Minibinder design against an arrestin domain-containing protein 3-like target

A tryptophan on a β-strand is the landmark of this site on arrestin domain-containing protein 3-like from Acanthomorphata. Around it lie strands bearing both hydrophobic and charged side chains, several loops and a short helical stretch. The starting binder is an 80-residue helical protein that meets this surface mainly through its third and fourth helices. Every structure and outcome here is computed, and none rests on a binding measurement.

Target sequence, possibly one domain of the protein: MPSVRKFALHYDVLNGQGTFSEGDTITGNVRLSLERPTRVMCVAVKVKGDADVQWTERAGNEDKCYSEHKRFFGFKKHLIPEKSKDTLLSEGTHRYNFRFQIPPGNLPSSFQGKHGKIVYLLEAKLSRSWKMDRKVIKELKFVSKSIPNIRPLMLSSKQFPPLEKWRLRPKANTY

Starting binder sequence: DEEEEEEEELNRRIRRLILRLLRKAGYEDVIPEAEAELKGMSSSQLMFTLLQVVFALSDEDVGEFFREFRSLFRRYFRNQ

This is the structural model for those sequences.
Amino acid sequence: MPSVRKFALHYDVLNGQGTFSEGDTITGNVRLSLERPTRVMCVAVKVKGDADVQWTERAGNEDKCYSEHKRFFGFKKHLIPEKSKDTLLSEGTHRYNFRFQIPPGNLPSSFQGKHGKIVYLLEAKLSRSWKMDRKVIKELKFVSKSIPNIRPLMLSSKQFPPLEKWRLRPKANTY
Amino acid sequence: DEEEEEEEELNRRIRRLILRLLRKAGYEDVIPEAEAELKGMSSSQLMFTLLQVVFALSDEDVGEFFREFRSLFRRYFRNQ
């Protein structure tokens, strides 16, 4: 029987839409349920925001793939510090609270498109000696307060293409 | 000064590219309003607006502009 029964990540929502914005505080907890005393190397939680671009173009007789990446922010906290020797945790449920401050600067809304995406992730990681890492990933819905959303203007166009050509996230600002 | 002029040149290139993309994609009727709105934006607002437009448009509409987009993307984020 595996020693780790459950490894879970939870975060608190700030509004009915479940969205975050520049300057918000993300709070939550990580829960680790153990069936027996277990040696743990570390428990970590991180939050990050990234832009990824993927593009393929024909260059002569071949396709060329291009990728670009930008990390807007990344923060990591060790809920159990990584040490030279493992920490022995008792059987039962262990709960670790965390808190992250999202930067107050200009940050883009979450966005999934044909040629790239803007994604905000919260990830918990459990590391144990001689064991595969356990990970739980939650995508955060992010709505910018500082960057005007051009989508409402484009939607007001009488020449606007059918919505199926748009690969915007359903809860992006539409006004 | 030189830094301020470089930023203004970057902003002009980003605004121009956004408008050219909108025109290519068939949004000609909103170009005057788009241009007015873009004029008030900072470099970061312009760059992220460009990302939204590029990511929302088809291969056909973006294609001829991708290299300029990539150049502006790399230039803007070089020191961020």

Each variant makes one edit to the best design so far, initially the starting binder, and is compared with that design.

Variant 1. Phe66Trp leaves predicted binding about the same and is not kept. In the binder's fourth helix, Phe66 rests against target Trp55 and Tyr66. The larger ring keeps Trp55 and trades Tyr66 for target Val53 and His115. Nearby, binder Arg70 reaches target Trp55, while binder Val62 loses its contacts and binder Phe55 loses a backbone hydrogen bond. The gains and losses appear to cancel.

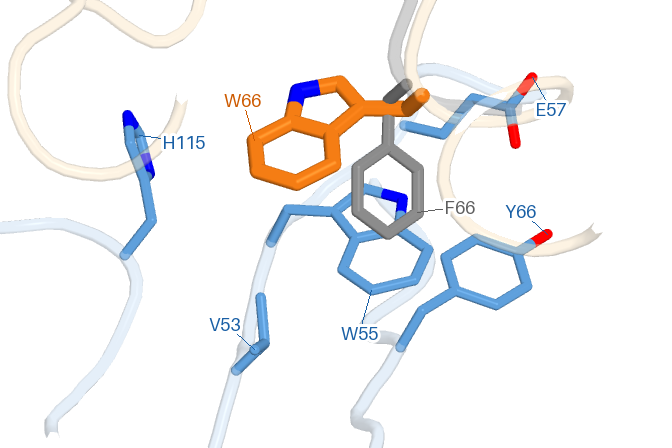
Phe66Trp beside target Val53, Trp55, Tyr66 and His115, with the old side chain gray, the new one orange and target residues blue. Throughout, dashed lines are the polar contacts of just the one model drawn; a bond that most other predictions lack is treated as absent in the text.

Variant 2. Phe55Lys is predicted to diminish binding greatly. Phe55, in the binder's third helix, sits among target Val53, Phe111, His115, Gly116, Lys117 and Ile118, and its backbone hydrogen-bonds to that of target Lys114. With lysine, the binder cannot be placed reliably, so there are no new contacts to examine. A likely cause is the cost of putting a charge into a largely hydrophobic pocket. Phe55 stays.

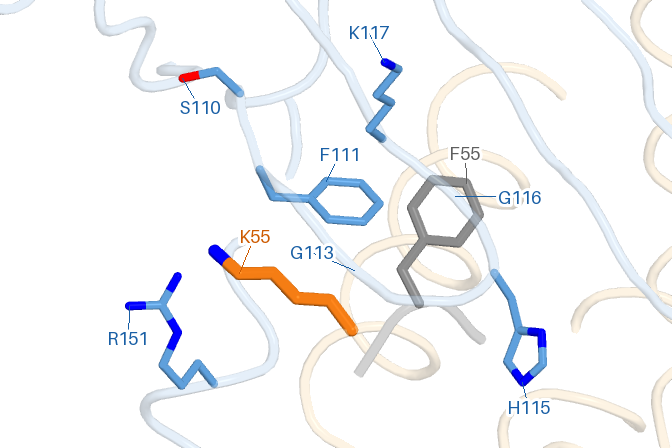
Phe55Lys with target Phe111, His115, Gly116 and Lys117.

Variant 3. For Arg74Glu, the predicted effect is strongly negative. Arg74, in the binder's fourth helix, forms a salt bridge with target Glu68. Glutamate still touches Glu68 but brings two negative charges together, and binder Arg70 stops packing against that same target residue. Replacing attraction with repulsion probably accounts for the loss, and the edit is dropped.

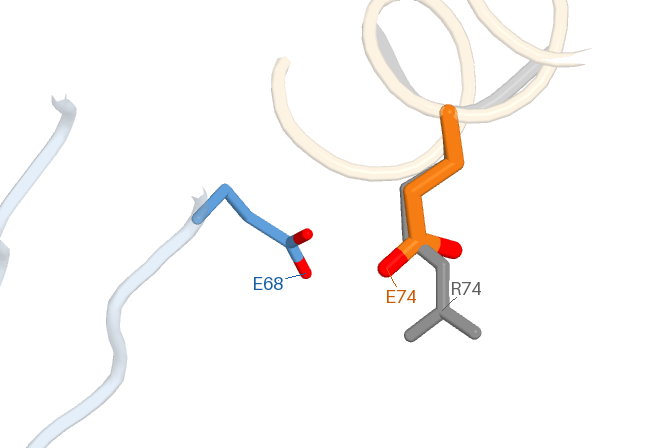
Ser44's fellow binder residue Arg74, edited as Arg74Glu, beside target Glu68.

Variant 4. Ser44Leu is also predicted to diminish binding sharply. Ser44, in the binder's third helix, hydrogen-bonds to Asn106 in a target loop. Leucine keeps the contact but has no hydroxyl to make the bond. Farther along the binder, Phe55 and Leu57 lose their backbone hydrogen bonds to target Lys114 and His115, which suggests that the bulkier side chain shifts the whole helix. Serine is retained.

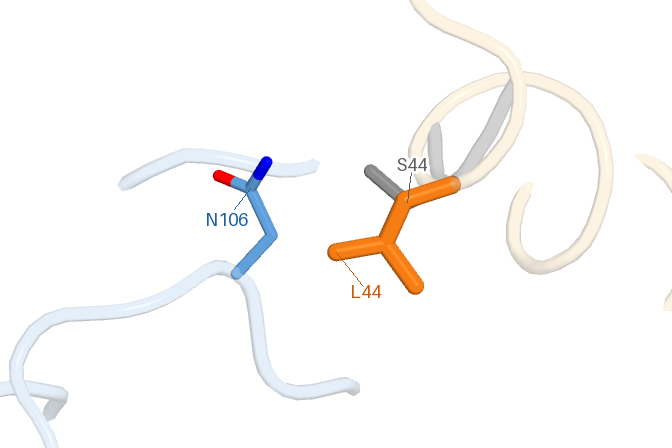
Ser44Leu beside target Asn106.

Variant 5. The predicted effect of Gln45Glu is negative. Gln45, also in the binder's third helix, hydrogen-bonds to the backbone of target Ser146 and lies against target Pro148. Glutamate is nearly the same shape and keeps the proline contact, but the hydrogen bond disappears. The amide probably serves as a donor to a backbone carbonyl, which a carboxylate cannot do. The edit is set aside.

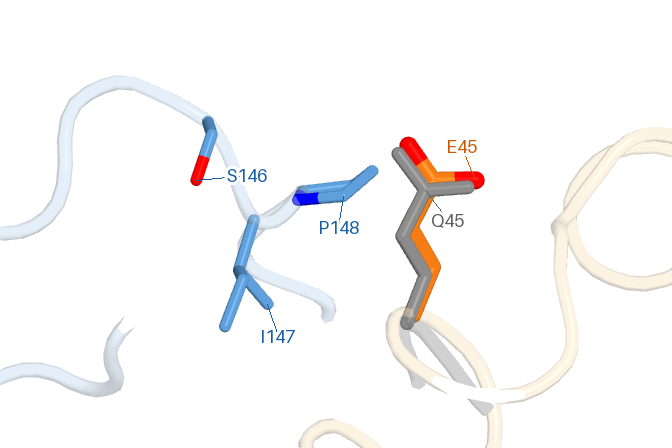
Gln45Glu with target Ser146, Ile147 and Pro148.

Variant 6. Arg67Tyr makes no appreciable difference to predicted binding. Arg67, in the binder's fourth helix, forms a salt bridge with target Glu57. Tyrosine gives up the charge pairing but packs against and hydrogen-bonds to both Glu57 and Tyr66 of the target. These contacts seem a fair exchange for the salt bridge, and Arg67 remains.

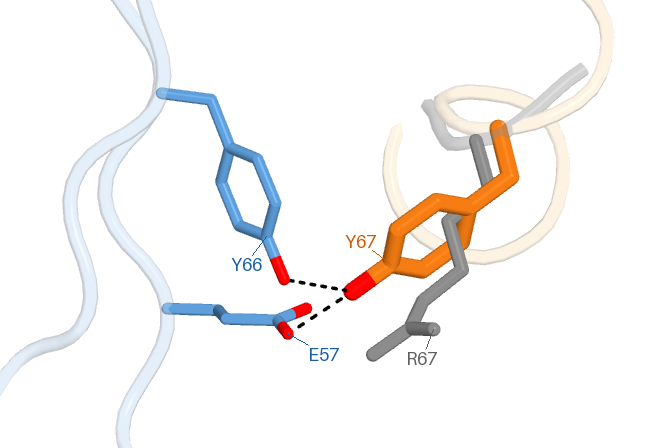
Arg67Tyr beside target Glu57 and Tyr66.

Variant 7. With Phe66Glu, the predicted effect is large and negative. Glutamate still touches target Trp55, but loses target Tyr66 and brings its charge close to target Glu57. The backbone hydrogen bonds from binder Phe55 and Leu57 also go, as does the salt bridge between binder Arg70 and target Glu68. Losing the ring and adding repulsion together seem to unsettle much of the interface, and the edit is discarded.

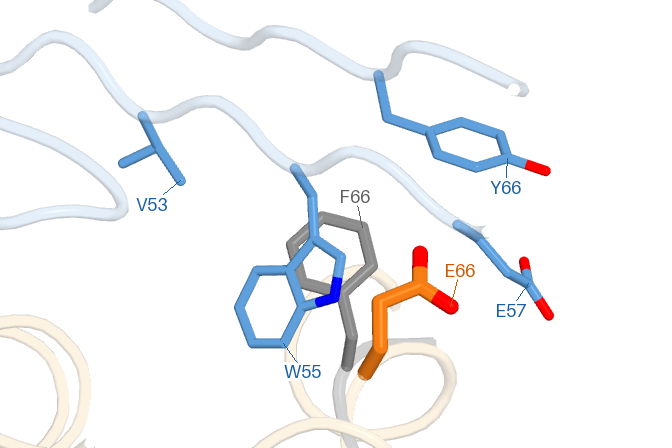
Phe66Glu with target Val53, Trp55, Glu57 and Tyr66.

Variant 8. Predicted binding is essentially unchanged by Asp59Thr. Asp59, in the loop between the binder's third and fourth helices, touches target Lys114 and His115 and hydrogen-bonds to the latter. Threonine contacts target Trp55 and His115 and bonds to His115 through the backbone, while binder Asp61 gains a salt bridge with target Lys165. The loop apparently finds an equivalent arrangement, and the edit is not adopted.

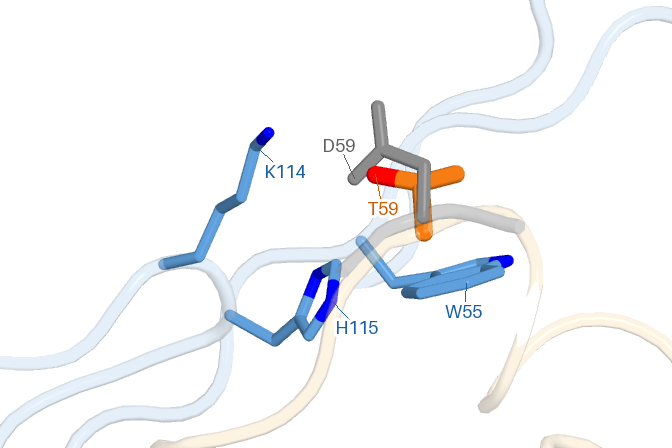
Asp59Thr with target Trp55, Lys114 and His115.

Variant 9. Val62Phe is predicted to diminish binding. Val62, in the same binder loop, touches target Trp55 and His115, and phenylalanine reaches no additional partner. Binder Phe55 loses its backbone hydrogen bond and binder Phe73 leaves target Val53, although other contacts form, including a hydrogen bond from binder Gln52 to the backbone of target Pro148. The ring may crowd its neighbors, but these mixed changes do not clearly explain the result. Valine stays.

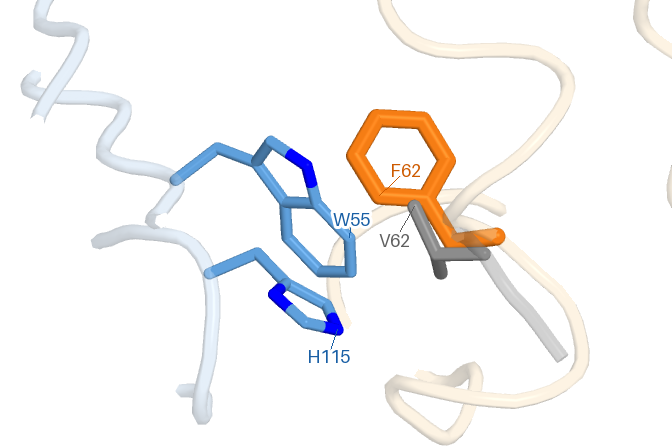
Val62Phe beside target Trp55 and His115.

Variant 10. Tyr27Ser has a negative predicted effect. Tyr27, in the binder's second helix, lies across target Met154, Ser157 and Trp166, whereas serine makes no lasting contact. Binder Asp29 also loses its hydrogen bonds to target Ser157 and the backbone of Lys158. The ring seems both to supply packing and to hold this edge of the binder in place, so it is retained.

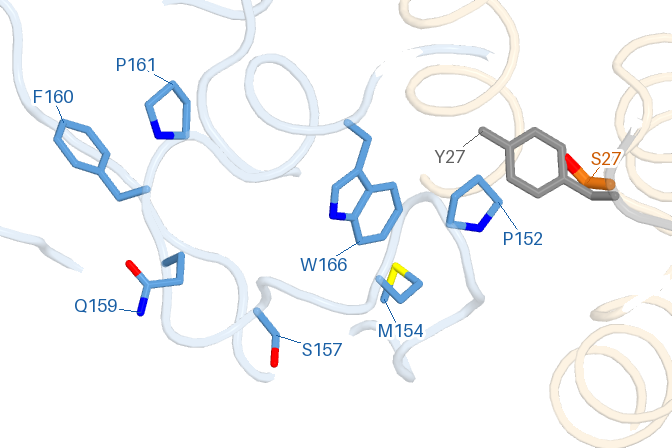
Tyr27Ser with target Met154, Ser157, Phe160 and Trp166.

Variant 11. Phe66Met is predicted to diminish binding. Methionine keeps the contact with target Trp55 but not with target Tyr66, and binder Arg70 replaces binder Val62 against the tryptophan. Since phenylalanine and tryptophan both fare better here, a flexible hydrophobic chain appears to be a poor substitute for a flat ring. The edit is not carried forward.

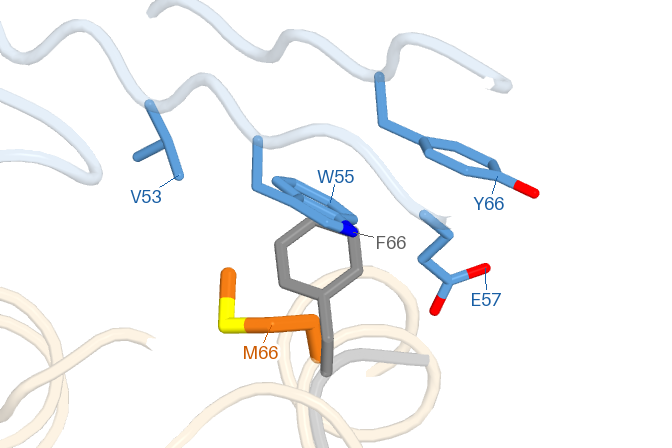
Phe66Met with target Val53, Trp55, Glu57 and Tyr66.

Variant 12. The predicted effect of Ala56Ser is neutral. Ala56, at the end of the binder's third helix, only grazes target Phe111. Serine brushes target Phe111, Arg151 and Met154 just as lightly, and binder Gln52 gains a hydrogen bond to target Asn149. So marginal a side chain probably contributes little either way, and alanine remains.

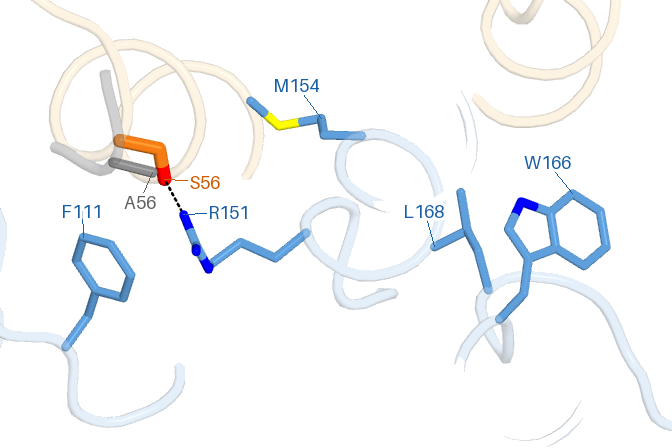
Ala56Ser near target Phe111, Arg151 and Met154.

Variant 13. Phe55Ile is predicted to boost binding and becomes the best design so far. Isoleucine keeps all of phenylalanine's partners in the pocket, adds target Gly113, and makes backbone hydrogen bonds to target His115 as well as Lys114. Around it, binder Phe66 trades target Tyr66 for His115, and binder Arg70 meets target Trp55, while binder Asp59 and Val62 lose some packing. A compact, branched side chain may let the binder's backbone settle closer to the target loop. Taken with the lysine result, this suggests that the pocket needs a hydrophobic residue but not an aromatic one.

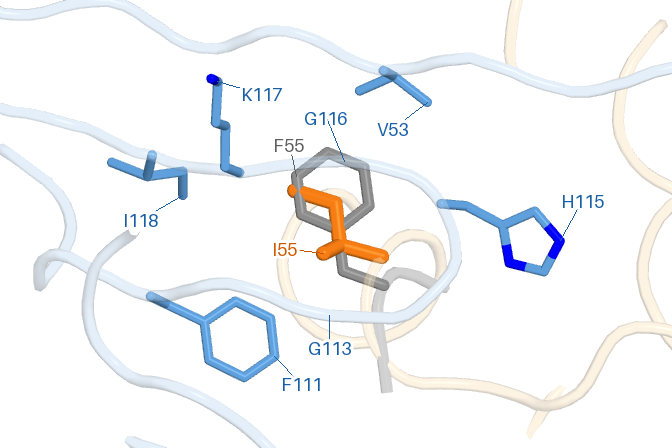
Phe55Ile with target Val53, Phe111, Gly113, His115, Gly116, Lys117 and Ile118.

Variant 14. Val30Ile, added to the design carrying Ile55, leaves predicted binding about level. In that design, Val30 of the binder's second helix touches only target Leu153. Isoleucine extends to target Met154 and Ser157, but the wider contact brings no clear benefit, perhaps because it lies at the rim of the interface. Valine is kept.

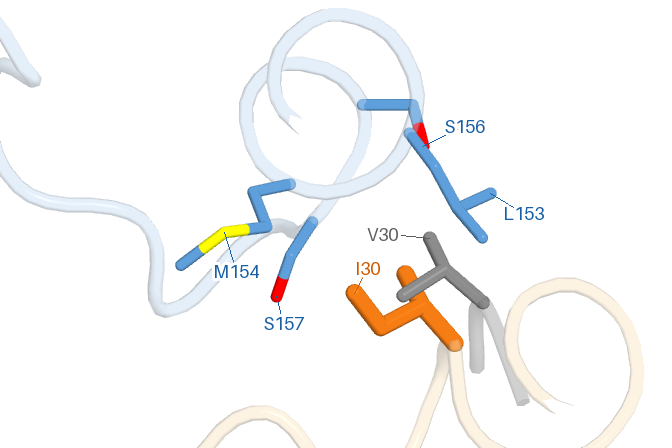
Val30Ile with target Leu153, Met154 and Ser157.

Variant 15. For Phe66Ile, the predicted effect is negative. Binder Phe66 now rests against target Trp55 and His115. Isoleucine touches target Trp55 and Tyr66 instead, and binder Phe69 loses target Val53. Binder Asp59 gains contacts with target His115, but these do not make up the difference. As with methionine, hydrophobicity alone seems insufficient beside the target's tryptophan, and the ring stays.

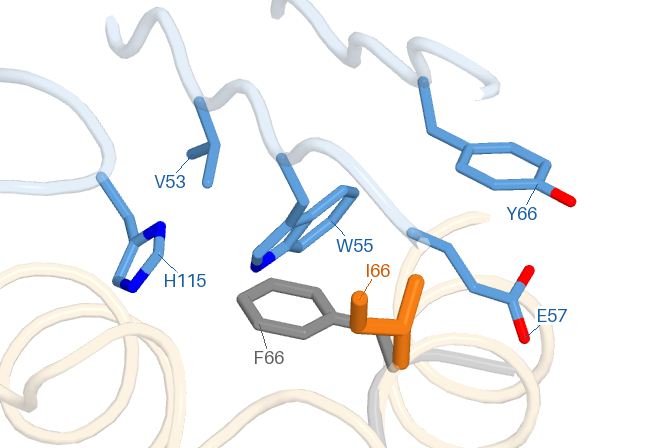
Phe66Ile with target Val53, Trp55, Tyr66 and His115.

Variant 16. Asp59Thr, this time alongside Ile55, is predicted to boost binding and is carried forward. Here Asp59 only skims target His115, and threonine has no persistent target contact. The gains lie elsewhere: binder Gln52 replaces binder Ala56 against target Phe111, the backbone of binder Val54 hydrogen-bonds to target His115, and binder Ser58 meets target Lys114. The benefit is probably indirect, through the shape of the binder loop. The same edit was neutral in variant 8, so its value appears to depend on the residue at binder position 55.

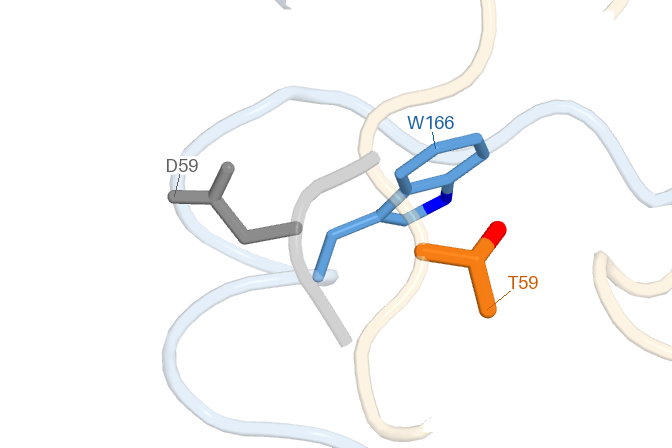
Asp59Thr with target Trp166, the old binder superimposed on the new pose.

Variant 17. Ala56Gly produces no clear change in predicted binding. Alanine makes only glancing contact with target Phe111, as glycine does with Phe111 and Gly113. Binder Ser58 exchanges packing against target Lys114 for a backbone hydrogen bond to it, and binder Tyr27 loses target Phe160. As with serine, the choice among small residues seems to matter little, and the edit is not kept.

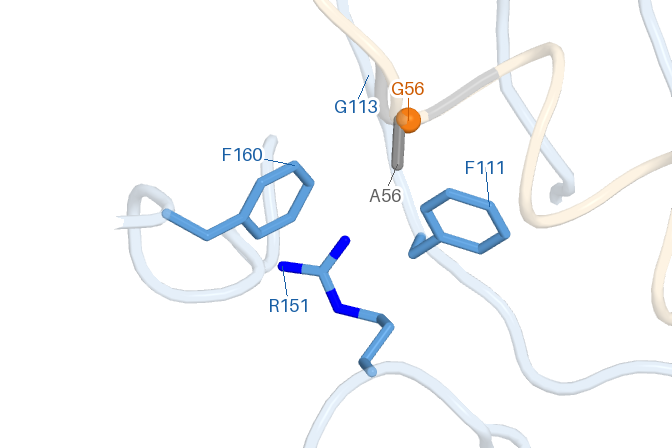
Ala56Gly near target Phe111 and Gly113.

The best design overall is variant 16, which carries Phe55Ile + Asp59Thr. It is predicted to bind far better than the starting binder, and its interface is modelled with confidence.

Final binder sequence: DEEEEEEEELNRRIRRLILRLLRKAGYEDVIPEAEAELKGMSSSQLMFTLLQVVIALSTEDVGEFFREFRSLFRRYFRNQ

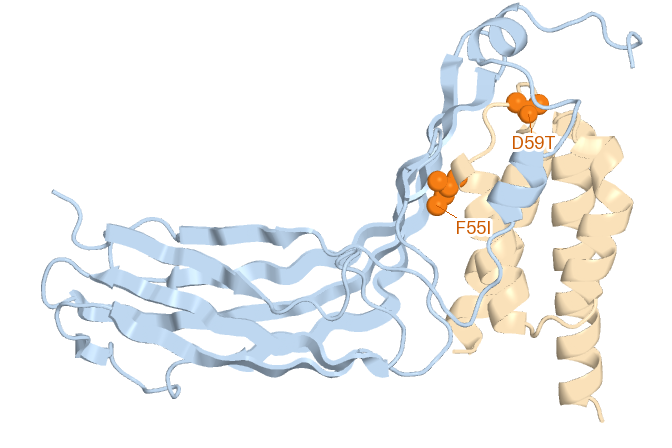
The final complex, with the target pale blue, the binder pale orange and the side chains changed by Phe55Ile + Asp59Thr as orange spheres.

The predictions favor a binder with a compact hydrophobic residue at position 55, where isoleucine fits among target Val53, Phe111 and Ile118, supported by backbone hydrogen bonds to target Lys114 and His115. With that isoleucine in place, they favor threonine over aspartate at binder position 59. Target Trp55 is best met by an aromatic ring at binder position 66, and target Met154 by a large side chain such as Tyr27. Binder Phe48, Phe69, Phe73 and Phe77 add packing in the model, but their importance is untested.

Among the polar contacts, the predictions favor arginine at binder position 74 facing target Glu68, a small hydrogen-bonding residue at 44 for target Asn106, and an amide at 45 for the backbone of target Ser146. Binder position 67 accepts arginine or tyrosine against target Glu57, position 30 accepts valine or isoleucine, and position 56 tolerates each small residue tried. The predictions argue against lysine in the pocket at binder position 55, glutamate at 45, 66 or 74, non-aromatic replacements at 66, bulky side chains at 44 or 62, and shrinking Tyr27.